Fitting a nanobody to a CENP-V/GFA domain

The site on this CENP-V/GFA domain-containing protein, from a Rhodospirillaceae bacterium, is chemically mixed. Hydrophobic side chains lie close to acidic and basic ones, so a binder has to cover greasy surface without burying polar groups that have no partner. The structures and outcomes here all come from computation, and no affinity has been measured.

The target sequence is MTDSRTGRCQCKAVDYEFTGLPRTVHACHCSECQKRSGSAFGLTMVVGKDSFVLNGKLTTYVRVSDSGQRVTAYFCPMCGSPIYGELERFPDIVAIRPGTLDDTSWFKPERHIWTSSAQNWFEFPEGCEGLPKGRW

The starting nanobody is EVQLQESGGGLVQAGGSLRLSCAASGSIYSHGSVGWYRQAPGKQREVVAVIYAPDYTLYVDSVKGRFTISRDNAKNTVYLQMNSLKPEDTAVYYCNVAVYYDPFDFEWGKGTLVTVSS

Folding the sequences together gives this model.
Amino acid sequence: MTDSRTGRCQCKAVDYEFTGLPRTVHACHCSECQKRSGSAFGLTMVVGKDSFVLNGKLTTYVRVSDSGQRVTAYFCPMCGSPIYGELERFPDIVAIRPGTLDDTSWFKPERHIWTSSAQNWFEFPEGCEGLPKGRW
Amino acid sequence: EVQLQESGGGLVQAGGSLRLSCAASGSIYSHGSVGWYRQAPGKQREVVAVIYAPDYTLYVDSVKGRFTISRDNAKNTVYLQMNSLKPEDTAVYYCNVAVYYDPFDFEWGKGTLVTVSS
């Protein structure tokens, strides 16, 4: 029996599952992640692409990162929920927006990145590594 | 940037124990994730256990209570203690660490074979 985690967009037209465990969970405080999430930071859960299955129709937004790679965001066209992203340089992973998981009680971020752009009211948890900027 | 070498694999009878080690050539960053994965013949590589920084640990259900992942940052080494081994645990075991500067990039070891005979 493999562990399985399920998630869905707000309107439920899109759902997904992945098996196993995430490779990492991080909070990105860069301005793009703030805009994409509509929040103080974007929370990202990295899983292996082969472990991830999605049902439903998504639309996309493609941008070029500071390092020059294409980054594709996938979101529900009906309700706007951001679901996951893909990074051109790392084709074997997907970057899930874990607020869309059905059960959000079992994970927490281990790392905060782009902390130089963090909103000034935010207090970083003790013991979590913070990086002023990312390098991807 | 970090090179990983697994050791400790071998042939063991069902019910036995093995301890795998994964030595890193560079510093294992204590705030990044480290994990053990396995690949049985003809199967996809699957996660076994992960330590998320600073010390949050998760296991897949099939190994809970039998396997323990740990790390020793002073020795730059990650361990997997495997007890009560079953033939279904037969696989090549790989260690994996998150790259310090990039949360999407990971270093993989070369693997060590574990064979559990009935």

Numbering runs sequentially along each chain, with no antibody scheme applied. Every change is made in the nanobody, and each trial is compared with the parent, the best design so far. At the outset, the nanobody's CDR2 and nearby framework cover target L21 and W106, while its CDR3 reaches the strands carrying target T24, V46 and R111.

The first trial combines L58->S in CDR2 with F104->W in CDR3, and greatly weakens predicted binding. In the parent, L58 rests on target L21 and W106, and F104 sits among target H26, T44, V46, L87, F90, I93 and W136. The variant has no reliable pose. Serine may give up too much hydrophobic surface, or tryptophan may crowd the pocket, but the two cannot be separated.

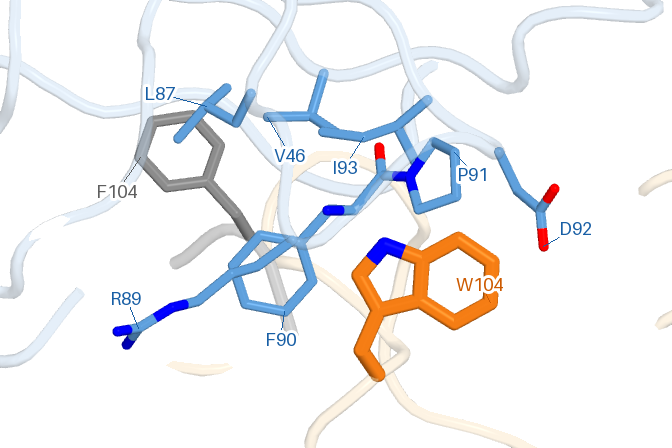
F104->W, with the variant laid onto the parent's pose near target V46, L87, F90 and I93; the old side chain is gray, the new one orange and the target blue. In every panel, a dashed line is a polar contact in that particular model; a bond that most other predictions lack is treated as absent in the text.

Next is Y52->W in CDR2, and there is reason to expect weaker binding. The tyrosine lies against target P22, T24 and E110 and hydrogen-bonds to the P22 backbone. Tryptophan bonds to the target's R23 backbone instead and also reaches V25, W106 and F107. However, the nanobody loses its V50 contact with target L21, its A53 backbone bond to E110 and its Y100 contact with L131. The larger ring seems to gain surface by displacing its neighbours.

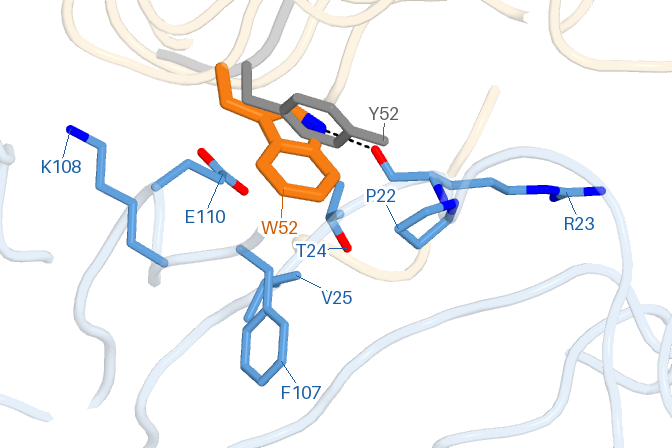
Y52->W among target P22, R23, T24, V25, F107 and E110.

With L58->I and F104->Y, modelled engagement of the target wanes. Isoleucine keeps the contacts of leucine, while tyrosine adds a hydrogen bond to target H26 and leaves T44. Elsewhere, nanobody Y29 gains contacts with target R111 and E129, but D61 and Y100 lose their backbone bonds to target D3 and R111. A hydroxyl in a largely hydrophobic pocket could be costly, though branching at position 58 may also matter.

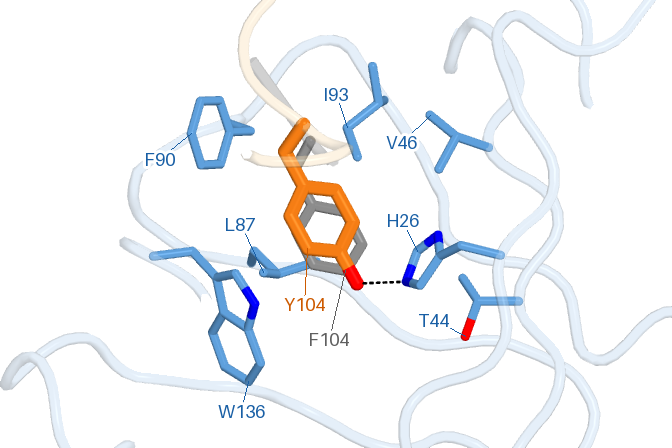
F104->Y beside target H26, T44, V46, L87, F90 and I93.

As for H31->Q in CDR1 with Y56->A in CDR2, predicted binding suffers badly. No dependable pose emerges. In the parent, H31 touches target E129, while Y56 hydrogen-bonds to the backbone of target W106 and leans on K108. Alanine can do neither of the tyrosine's jobs, but this pair cannot tell us which change is responsible.

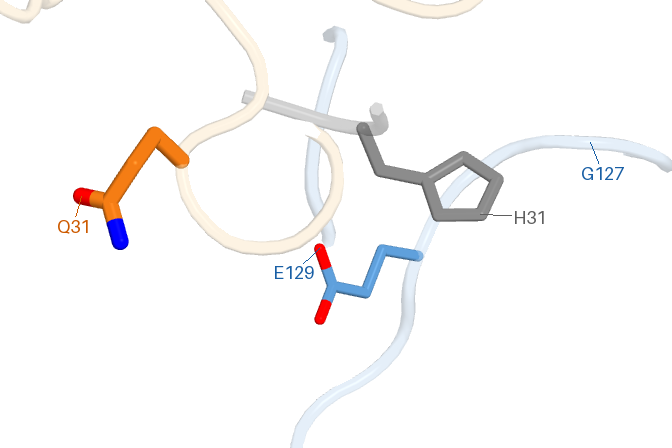
H31->Q, with the variant laid onto the parent's pose near target G127 and E129.

Y56->T alone brings a steep decline from the parent in predicted affinity. Again the nanobody cannot be placed with confidence. Threonine has a hydroxyl, but is probably too short to reach the target's W106 backbone, and has no ring to lay along K108. A need for tyrosine's reach would account for the alanine result too.

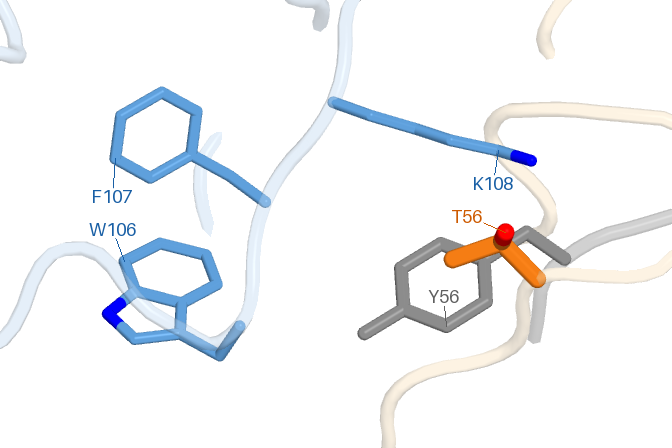
Y56->T near target W106, F107 and K108.

In the presence of A53->L, in CDR2, binding appears enhanced in the prediction. The backbone bond to target E110 survives, and the longer side chain now reaches target E129, plausibly covering the nonpolar stem of that glutamate. Nanobody S33 gains a hydrogen bond to target E110, while Y101 loses its backbone bond to target R135. This variant becomes the parent.

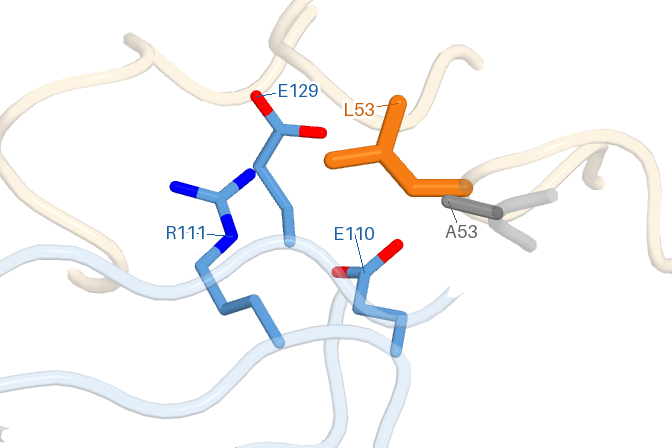
A53->L beside target E110, R111 and E129.

The CDR3 pair Y100->W and F104->H sharply weakens predicted binding. In this parent, Y100 bonds through its backbone to target R111, hydrogen-bonds to E129 and lies against L131, and F104 still occupies its pocket. The variant's placement is too uncertain to read. Tryptophan lacks the tyrosine hydroxyl, and histidine brings a smaller, polar ring into hydrophobic surroundings, so either could be at fault.

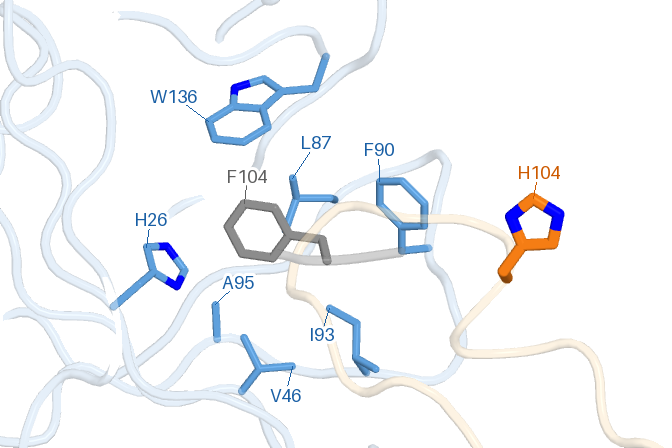
F104->H, with the variant laid onto the parent's pose among target H26, V46, L87, F90 and I93.

The following trial pairs the reversion L53->A with A98->P in CDR3, and we can expect much weaker binding. Position 53 loses its hold on target E110 and E129 and only grazes K108. Proline, like the alanine it replaces, scarcely meets target R111. New contacts, including a salt bridge from nanobody D55 to target K108, do not compensate. Beyond the loss of leucine, proline may distort CDR3, since it restricts the backbone and has no amide hydrogen.

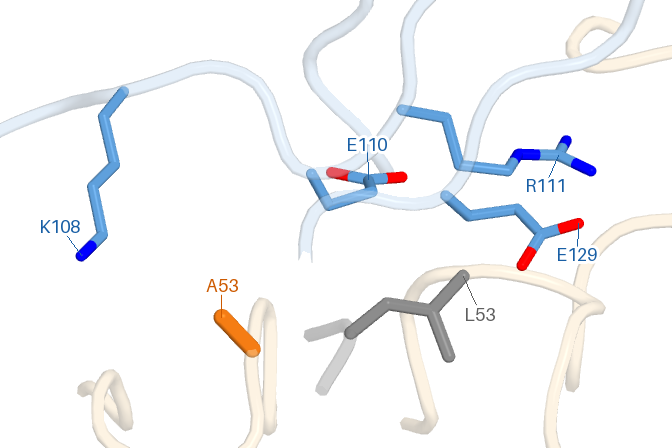
L53->A near target K108, E110, R111 and E129.

With A98->N and D102->N, both in CDR3, modelled engagement intensifies. Alanine hardly reached target T24 and R111, whereas N98 rests on T24 and hydrogen-bonds to R111. Position 102 gives up a salt bridge to target R89 and contact with F90, but stays against W136. Nanobody L53 also settles against target E110 and R111. A small amide suits the space beside an arginine, which makes N98 an attractive explanation, although neither change is tested alone. Both are carried forward.

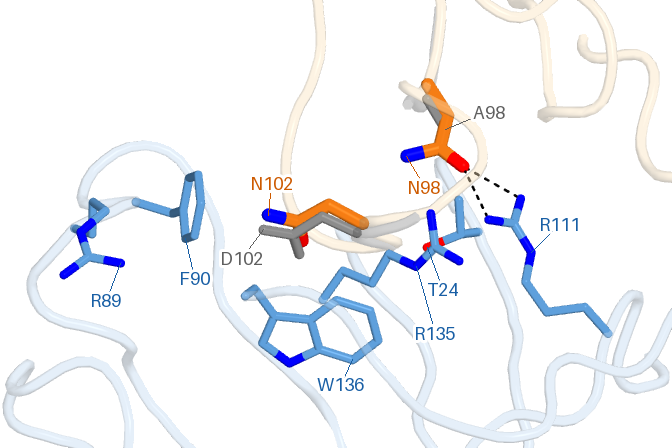
A98->N and D102->N with target T24, R89, F90, R111, R135 and W136.

Turning to CDR1, with S30->R and H31->I, predicted binding improves. Neither position makes a lasting contact in this parent. R30 now forms a salt bridge with target E129, while I31 still has no regular partner. Nanobody F104 regains target T44, and L53 loses its packing against E110. The charge pair is the visible gain, but isoleucine could contribute by shaping the loop. The parent now includes both changes.

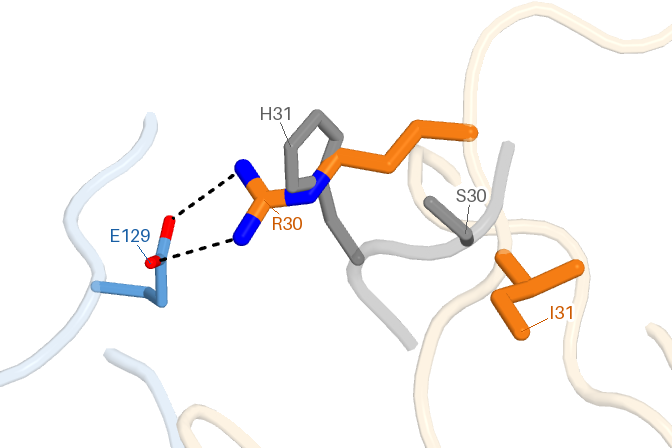
S30->R and H31->I near target E129.

F106->Q, in CDR3, marks a decline from the parent in computed affinity. The phenylalanine spans target R23, T24, V46 and I93. Glutamine retains only R23, to which it hydrogen-bonds, and nanobody F104 loses I93 as well. The two phenylalanines appear to work together, and a hydrogen bond seems poor payment for the surface left uncovered.

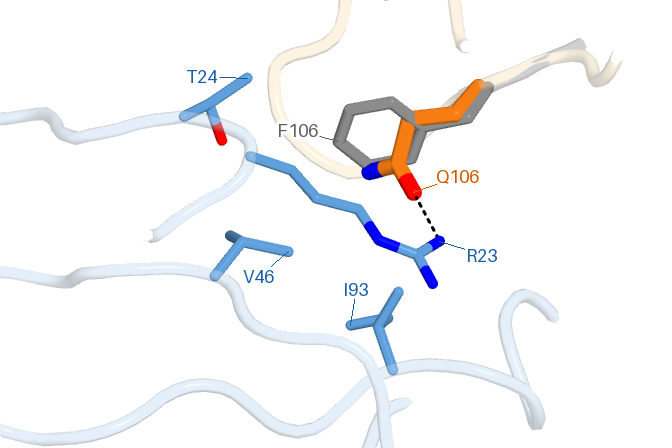
F106->Q beside target R23, T24, V46 and I93.

In the presence of L58->E and N102->K, modelled binding appears greatly diminished. There is no trustworthy pose. In the parent, L58 covers target L21 and W106, and N102 now lies against target R135. A carboxylate on that hydrophobic patch and a lysine beside an arginine are both plausible liabilities.

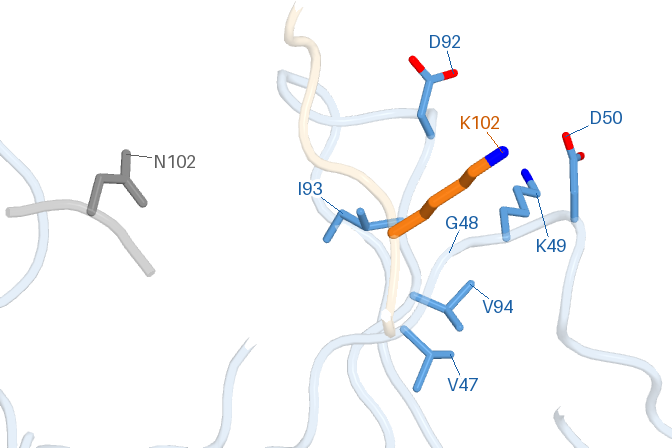
N102->K, with the variant laid onto the parent's pose, shown with target K49, D50, D92 and I93.

Combining L58->P with Y101->D, in CDR3, weakens predicted binding. Proline keeps target L21 but loses W106. Nearby, nanobody Y56 releases target W106 and K108, and V60 leaves L21. Aspartate exchanges tyrosine's contact with target L131 for a salt bridge to R135. That bridge and a few added contacts apparently cannot offset the loosening around CDR2, though the lost tyrosine may share the blame.

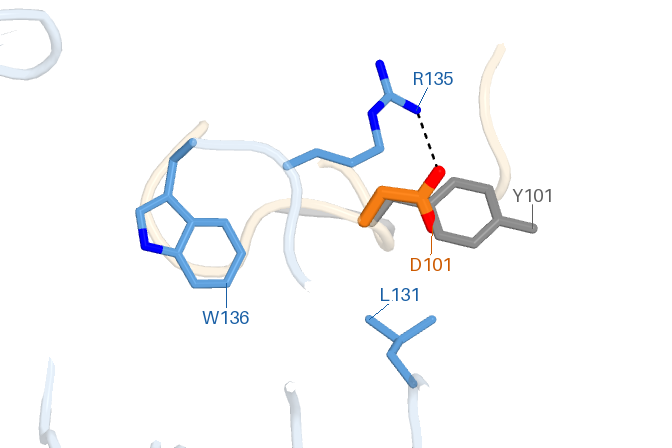
Y101->D near target L131, R135 and W136.

For Y52->K with D105->S, in CDR3, there is reason to expect far weaker binding. Lysine bonds to the backbone of target P22 and R23 and forms a salt bridge with E110, but lacks the ring's packing on P22 and T24. Nanobody L53 loses target E110 and E129, and L58 loses W106. Serine touches target F90 just as aspartate did. The disturbance around CDR2 points toward the lysine, without clearing the serine.

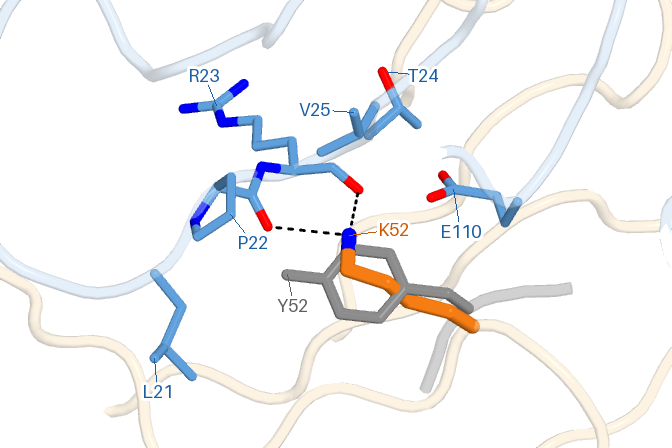
Y52->K among target P22, R23, T24 and E110.

With Y52->F and P103->N, in CDR3, modelled engagement falls off. Phenylalanine preserves the ring contacts but cannot hydrogen-bond to the target's P22 backbone, and nanobody L53 slips from target E129. Asparagine keeps proline's backbone bond to target T24 and contact with H26, and adds a bond to R111. The cost could be the missing hydroxyl or a more flexible CDR3.

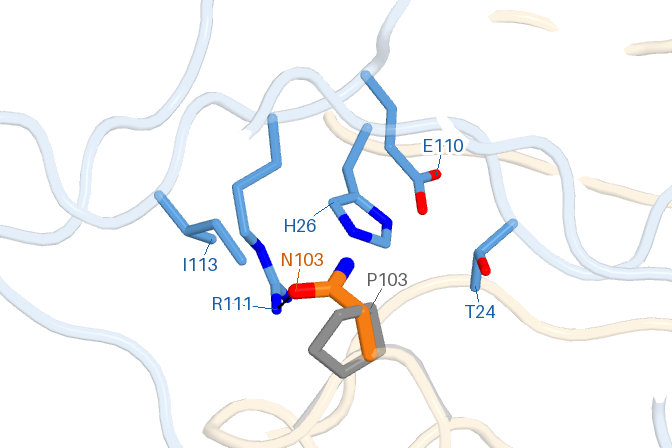
P103->N beside target T24, H26 and R111.

On the matter of N96->Q and F106->L, both in CDR3, predicted binding suffers. Glutamine makes firmer contact with target R23 than asparagine did. Leucine also touches R23 but loses target T24, V46 and I93, and nanobody F104 again comes away from I93. This echoes glutamine at position 106 and suggests that hydrophobicity without the broad ring is insufficient, although the change at 96 may contribute.

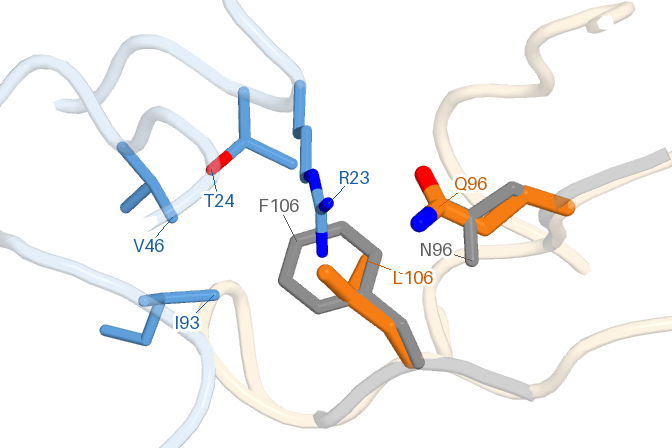
N96->Q and F106->L with target R23, T24, V46 and I93.

The best design overall carries S30->R, H31->I, A53->L, A98->N and D102->N. It has a confidently modelled interface and is predicted to bind far better than the starting nanobody.

Its sequence is EVQLQESGGGLVQAGGSLRLSCAASGSIYRIGSVGWYRQAPGKQREVVAVIYLPDYTLYVDSVKGRFTISRDNAKNTVYLQMNSLKPEDTAVYYCNVNVYYNPFDFEWGKGTLVTVSS

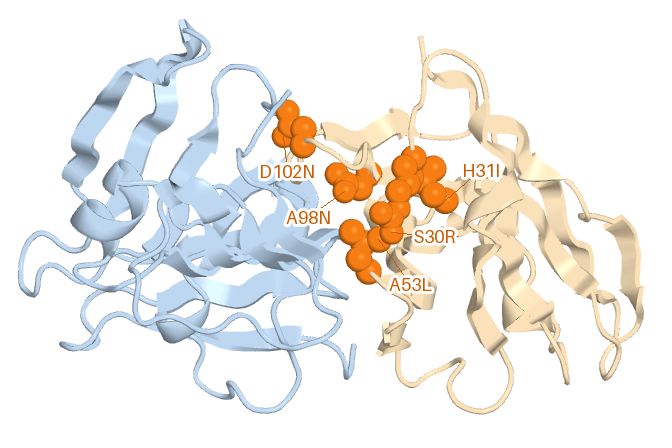
The final complex, with the target pale blue, the nanobody pale orange and the side chains that differ from the start as orange spheres.

For this target, the predictions favor an aromatic core with short-range additions around it. In CDR3, they favor phenylalanine at 106 and at 104, covering the target patch around V46, L87, F90 and I93. In CDR2, they favor tyrosine at 52 and 56, where a ring supplies packing and a hydroxyl reaches the target backbone, and leucine at 58 over target L21 and W106. The evidence is most direct at 52, 56 and 106, since 58 and 104 change only alongside other positions.

Around target E110, R111 and E129, the predictions favor leucine at nanobody position 53, with Y100 left in place. They also favor an amide at 98 and a positive charge at 30, each supported only as part of a pair. They disfavor shortening Y56, enlarging Y52 and removing the ring of F106. More tentatively, they argue against proline at 98, lysine at 102 and polar groups at 58 or 104. A new hydrogen bond or salt bridge looks worthwhile only where the existing packing survives it.